# Changes to a minibinder against a bacterial Zn-dependent hydrolase

The target is a bacterial Zn-dependent hydrolase.

Target sequence: MEIEYHGANCFVINTKKARLVFDDNLSEVGLKTVTKNDDIVFFGAKHKQPSVETLIVIDQPGEYEISNVSVNGIAARSATDEADKTSATMYKLIIDDIRVAVVGHIYPELNDSQLEALGTVDVLLIPVGGNGYTLDPVGAQKIVKKIAPKLVIPSHYADSAVKYEVPQQTLEEALKGLALEPRDRVAKLKLKASELLNEDTQLIVLERQ

Starting binder: MTDVELDLADLADGRLPEDVAIQIRAFDLDPDPVIRVDDDGNYVEVEGAIAGDEPVRFRFPLDDAD

Computed backbone of the complex, before any changes:
Amino acid sequence: MEIEYHGANCFVINTKKARLVFDDNLSEVGLKTVTKNDDIVFFGAKHKQPSVETLIVIDQPGEYEISNVSVNGIAARSATDEADKTSATMYKLIIDDIRVAVVGHIYPELNDSQLEALGTVDVLLIPVGGNGYTLDPVGAQKIVKKIAPKLVIPSHYADSAVKYEVPQQTLEEALKGLALEPRDRVAKLKLKASELLNEDTQLIVLERQ
Amino acid sequence: MTDVELDLADLADGRLPEDVAIQIRAFDLDPDPVIRVDDDGNYVEVEGAIAGDEPVRFRFPLDDAD
């Protein structure tokens, strides 16, 4: 599989059968949307609509089997939710035997039920921009420690091309808060399950495409 | 005991939580999906196809306390 980052919290995962697009809210931050007609689209927030007609839109908790991808949508407290509210959805995907978690803009604590539902994670996509909008680097570090993924890919940090409504922390600040140095900085990340042999969490910076 | 089968018209009758019913209709599956509520009432399952004949299976909890 191949992972691309398009800024803000937008990721694209290409598989043999499908193109998976996560949180394409790019028009809200002054970027071009990347969603195409045959995409399988995911949103962490409910009631979002893609910029074009797509195969399907997934925006809430549930179990989804589609195009050889197993998806578990896990209810989560958002970064801005009150304690008794779960308005966000995290996604746990199994793609070509690789376990991917897309947590989005969540509160920096997970309960035991959420951790059980996430299970073993190979690749974690996690925002780090903070400032009351999303996970800050300290909160993201707590989540990374609890999940203990093989790879972590930060998102939603400051970028001159991205017109965030709430200013976001820099990638440099995020790396310090996570206490991880980038293993690599790449435009696209190609992965096979056989290549995921590391025992310690490693950080990869995906360059915005 | 068997699952209770619903059709799309049944979704308007409050047989499912409103958000779940709206989402099932929003998928716009063609042909119409098979919709079954578990006989214990714990979840609803949707079986259908996209892009002509690519099978899909979705499952939503019905009794989510939180």

Every structure and binding outcome here comes from prediction, not measurement.

## A51L and R59W

Predicted binding is about the same as for the starting design, our first incumbent. The binder's Leu51 packs against target Leu55, which alanine only grazed. Its Trp59 keeps arginine's backbone hydrogen bond and packing with target Glu63 and also reaches Glu65. The added contact brings no net gain.

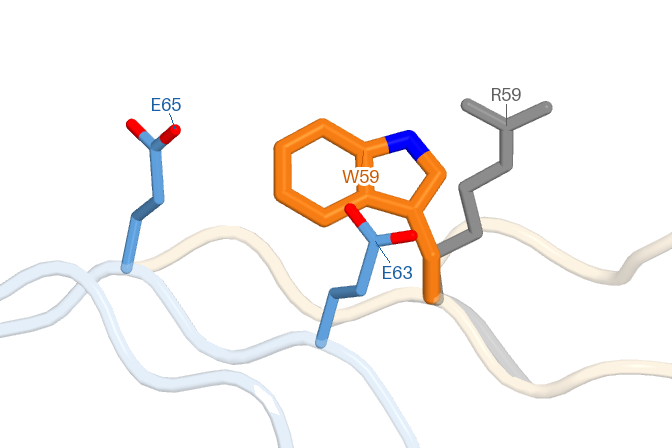
R59W beside target Glu63 and Glu65, with the old side chain gray, the new one orange and target residues blue. The close-ups each come from a single predicted structure, whose polar contacts are dashed; the discussion ignores those that don't recur across predictions.

## E54D and R57V

Computed binding drops sharply, and the mutant cannot be placed reliably on the target. In the incumbent, binder Glu54 forms a salt bridge with target Lys17, while binder Arg57 pairs its backbone with target Glu65. Aspartate has less reach and valine removes a positive charge, but their effects cannot be separated.

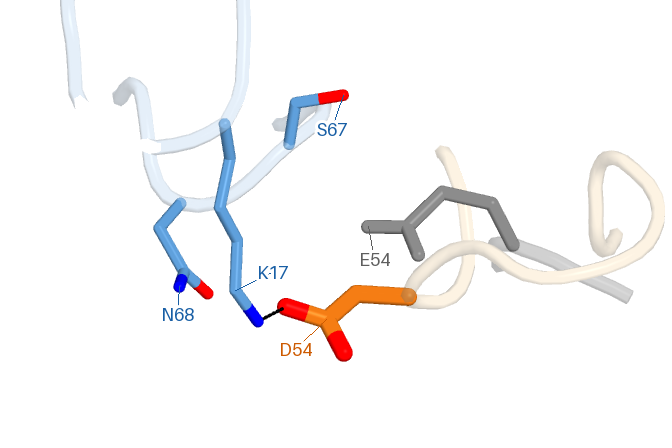
E54D with target Lys17, Ser67 and Asn68.

## F60M

Predicted binding is weaker. The binder's Phe60 rests against target Tyr64, whereas methionine touches target Gln60 instead. Binder Phe58 and Ile50 also lose their respective contacts with target Ile56 and Ile66. An aromatic ring probably suits Tyr64 better than a flexible chain and helps seat the neighboring side chains.

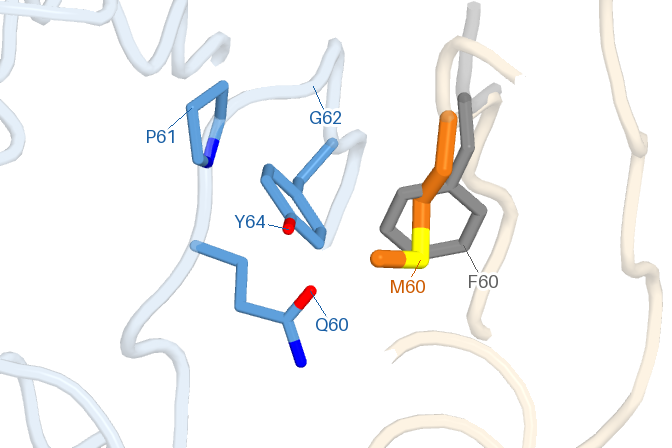
F60M with target Gln60 and Tyr64.

## Q23K and E54V

Computed binding goes up, and this mutant becomes the incumbent. The binder's Lys23 still lies against target Gln60 but lacks glutamine's hydrogen bond. Its Val54 trades the salt bridge with target Lys17 for packing on Leu55 and Ile66, and binder Ile50 moves from target Ile66 to Ile56. Covering this hydrophobic patch is a plausible benefit, though the pair does not reveal which change matters.

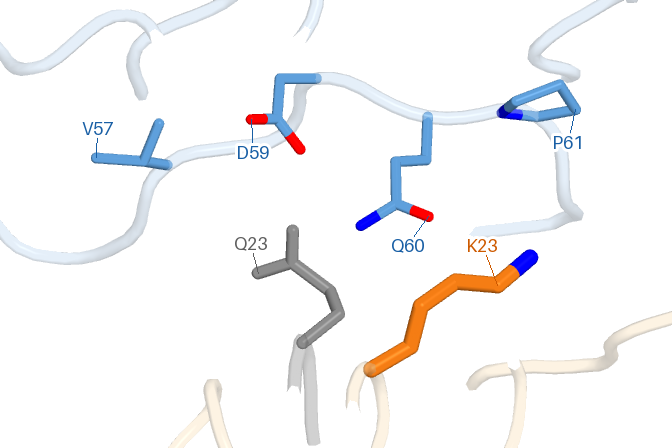
Q23K with target Val57, Asp59 and Gln60.

## K23Q and F58Y

This mutant has much weaker predicted binding. Binder residue 23 still touches target Gln60, and Tyr58 packs on target Ile56 and Tyr64 as phenylalanine did. Binder Ile50 loses target Ile56. The added hydroxyl may sit poorly in nonpolar surroundings, but such similar contacts hardly explain so large a loss.

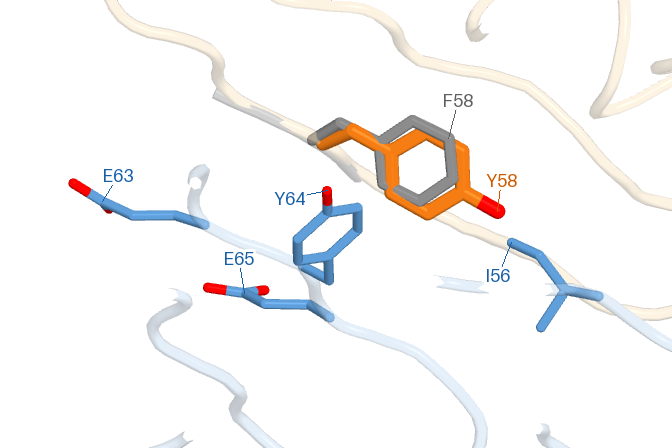
F58Y with target Ile56 and Tyr64.

## R15D

Computed binding holds steady. Neither arginine nor aspartate makes lasting target contact from this binder loop, which probably explains why reversing the charge matters so little.

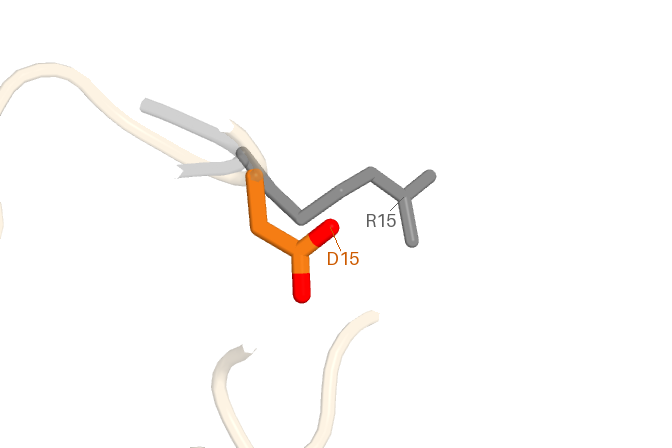
R15D, with no target residue near enough to draw.

## K23T and V54E

Predicted binding is weaker with this pair. The binder's Thr23 adds a hydrogen bond to target Gln60. Its Glu54 hydrogen-bonds to target Ser67 and still touches Ile66, but gives up valine's contact with Leu55. The new polar bonds may be poor compensation for that hydrophobic packing.

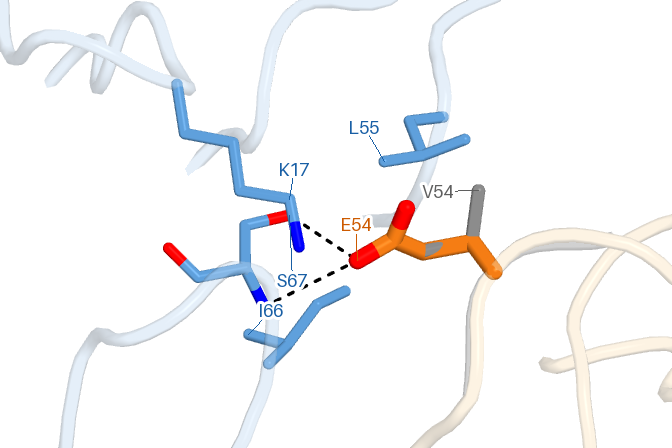
V54E with target Leu55, Ile66 and Ser67.

## F58K

Computed binding falls steeply, leaving no dependable bound arrangement. The binder's Phe58 normally packs against target Ile56 and Tyr64. Lysine removes the ring and brings a charge that is costly to shield from water, a likely mismatch for this surface.

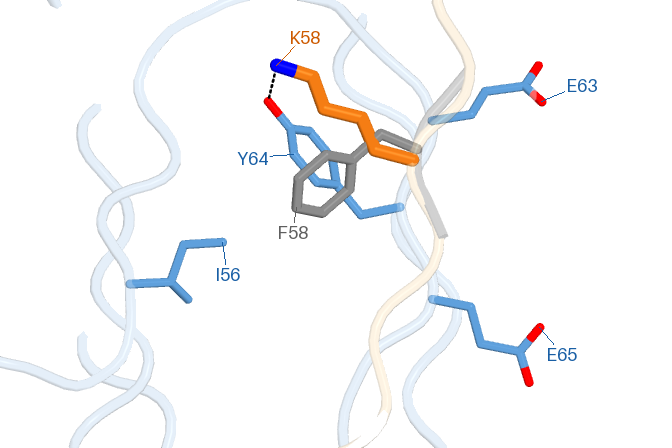
F58K with target Ile56 and Tyr64.

## V56A and R59N

Predicted binding is far weaker. The binder's Ala56 only brushes target Ile66, which valine packed against. Its Asn59 keeps the backbone hydrogen bond to target Glu63 but loses the packing there. Either shortened side chain could be responsible, and the preserved backbone bond evidently does not make up for them.

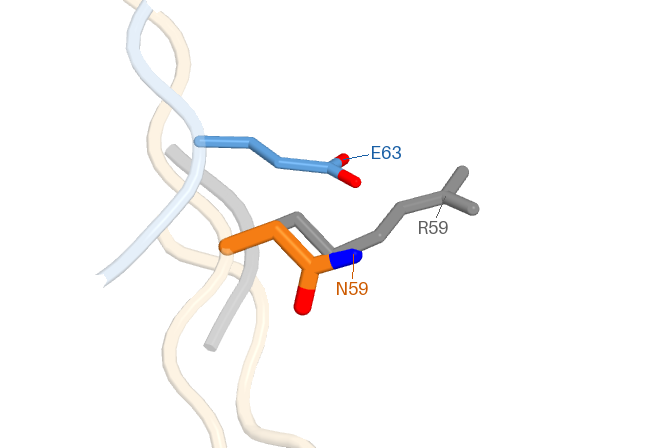
R59N with target Glu63.

## F27I and V54L

Computed binding goes down. The binder's Ile27 still touches target Ile56, and its Leu54 still touches target Leu55 and Ile66. Binder Lys23 gains a salt bridge to target Asp59 and a hydrogen bond to the Val57 backbone, while binder Ile50 loses target Ile56. Both replacements are hydrophobic, so shape may be the issue, though the contacts leave the cause unclear.

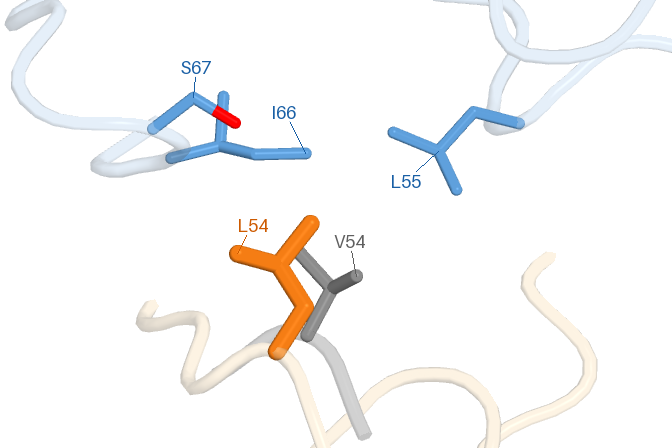
V54L with target Leu55, Ile66 and Ser67.

## V56T

Predicted binding weakens. At binder position 56, threonine packs on target Ile66 just as valine does. The two are nearly the same shape, with a hydroxyl replacing a methyl group, so the result suggests that this site prefers a fully nonpolar side chain.

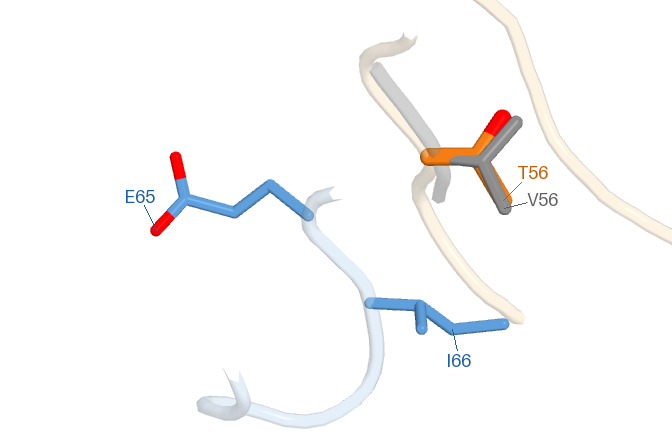
V56T with target Glu65 and Ile66.

## K23Q and I50L

Computed binding is essentially unchanged. The binder's Gln23 stays against target Gln60, and its Leu50 keeps isoleucine's contacts with target Leu55 and Ile56. Since K23Q is tolerated here, F58Y becomes the likelier cause of the earlier loss when those two were paired.

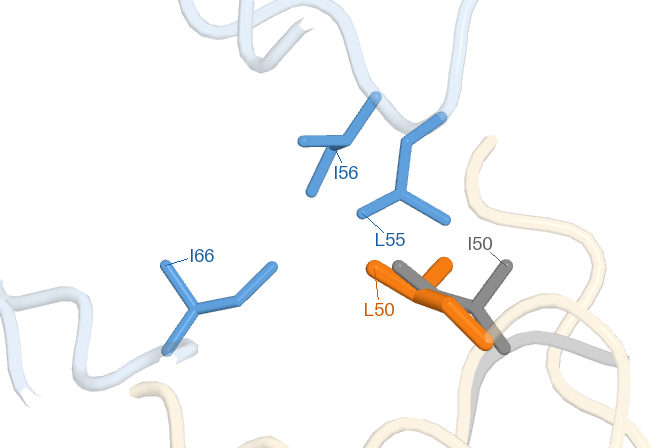
I50L with target Leu55, Ile56 and Ile66.

## F27R

Predicted binding is stronger, and this mutant takes over as the incumbent, carrying Q23K and E54V with it. The binder's Phe27 packed on target Ile56. Arginine instead forms a salt bridge with target Asp38, hydrogen-bonds to the Thr54 backbone, and meets Leu55 through both packing and backbone pairing.

The binder also shifts on the target. Its Asp3 gains hydrogen bonds to target Thr54, its Lys23 trades packing on target Gln60 for a hydrogen bond from its own backbone, and its Ile50 leaves target Ile56. Arginine probably suits this spot because its long chain can lie along a hydrophobic residue while its charged tip reaches an acidic one.

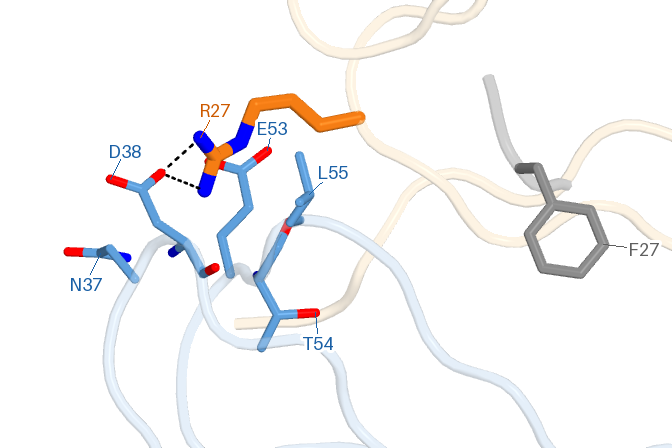
F27R with target Asp38, Thr54 and Leu55, the old binder overlaid on the new pose.

## T2S and V54E

Computed binding goes down markedly. The binder's Ser2 hydrogen-bonds to target Glu53, where threonine had no steady contact. Its Glu54 bonds to target Ser67 but abandons Leu55 and Ile66, and its Asp3 loses the bond to the target's Thr54 backbone. Again, the loss may reflect exchanging hydrophobic packing for polar contacts.

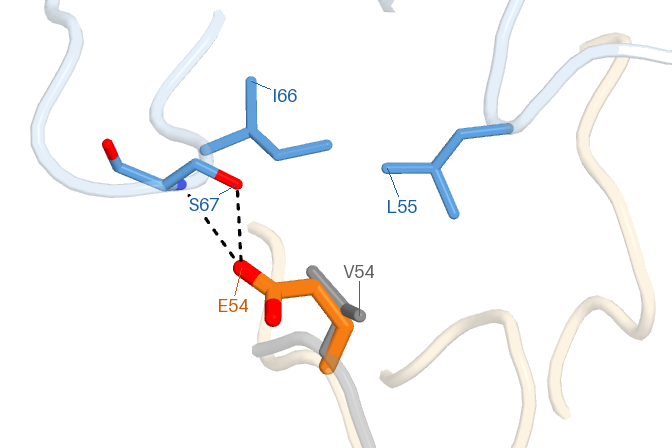
V54E with target Leu55, Ile66 and Ser67.

## I50V and V54E

Predicted binding is much weaker, and no trustworthy pose emerges. In the incumbent, binder Ile50 and Val54 both pack on target Leu55, with Val54 also covering Ile66. Shrinking one and charging the other plausibly strips this patch of its partners.

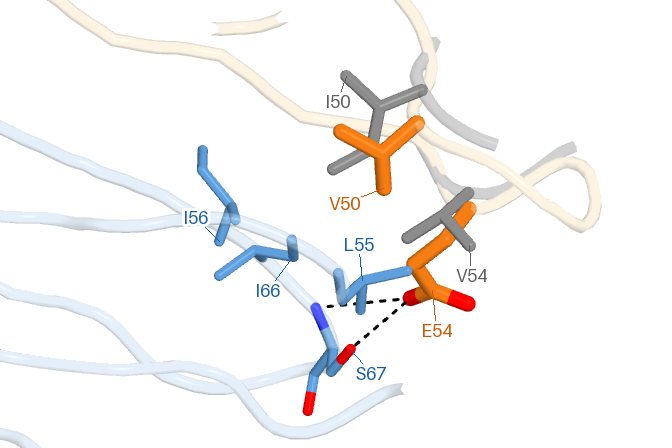
V54E and I50V with target Leu55, Ile56 and Ile66.

## G52K and V54E

Computed binding suffers a large drop. Binder residue 52 has no steady target contact as glycine or lysine. The binder's Glu54 touches target Ile66 and bonds to Ser67 but leaves Leu55, while its Asp3 loses its hydrogen bonds to target Thr54.

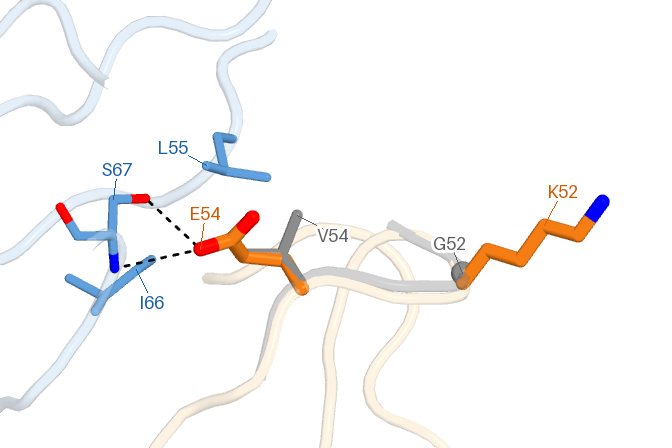
V54E and G52K with target Leu55, Ile66 and Ser67.

## G52K

With this change alone, predicted binding stays about level, and the binder's Lys52 again makes no lasting contact. That points to V54E as the damaging change in the previous mutant, consistent with target Leu55 and Ile66 preferring a nonpolar neighbor.

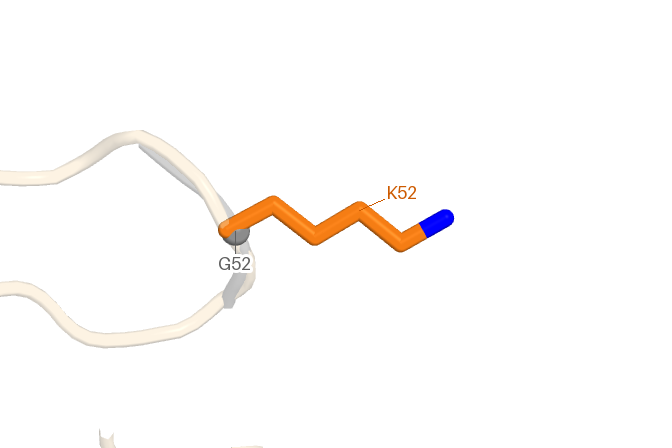
G52K, with no target residue close enough to show.

## K23R and V54E

Predicted binding is considerably weaker. The binder's Arg23 exchanges the backbone bond to target Gln60 for a salt bridge with Asp59, packing and backbone pairing with Val57, and a bond to the Lys48 backbone. Binder Arg25 makes such contacts in the incumbent and now loses its bond to target Gln49, so this may be a rearrangement more than a gain. Binder Glu54 bonds to target Ser67 and again forfeits Leu55 and Ile66.

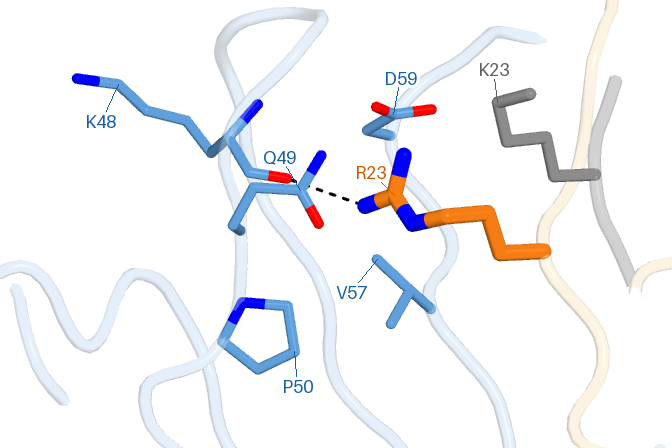
K23R with target Lys48, Val57 and Asp59, the old binder overlaid on the new pose.

## The final design

The best design overall carries Q23K, F27R and E54V. Its predicted binding is much stronger than the starting binder's, and its interface is modelled with confidence.

Final sequence: MTDVELDLADLADGRLPEDVAIKIRARDLDPDPVIRVDDDGNYVEVEGAIAGDVPVRFRFPLDDAD

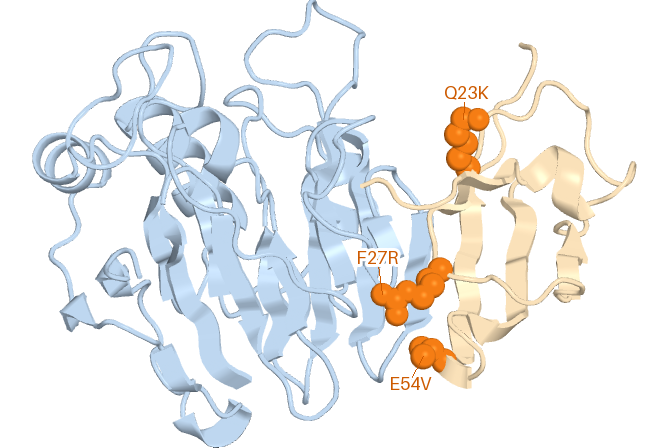
The whole final complex, with the target pale blue, the binder pale orange and the side chains that differ from the start as orange spheres.

## What this target wants from a binder

The predictions favor a binder strand that pairs with the target's strand, through backbone bonds from binder Arg57 to target Glu65 and from binder Arg59 to target Glu63. Alongside these, they favor nonpolar binder side chains: valine at 54 against target Leu55 and Ile66, valine at 56 against Ile66, phenylalanine at 58 against Ile56 and Tyr64, and phenylalanine at 60 against Tyr64. Binder position 50 appears to accept isoleucine or leucine against target Leu55.

Beside this core, the predictions favor arginine at binder position 27, reaching target Asp38. Binder Arg25, bridging to target Asp59, and binder Asp3, bonding to target Thr54, also belong to the modelled interface, though neither is varied. Binder positions 15 and 52 tolerate the charged replacements tried.

The predictions argue against glutamate at binder position 54, threonine at 56, lysine and probably tyrosine at 58, and methionine at 60. Extra hydrogen bonds are not expected to compensate for uncovering the target's hydrophobic patch.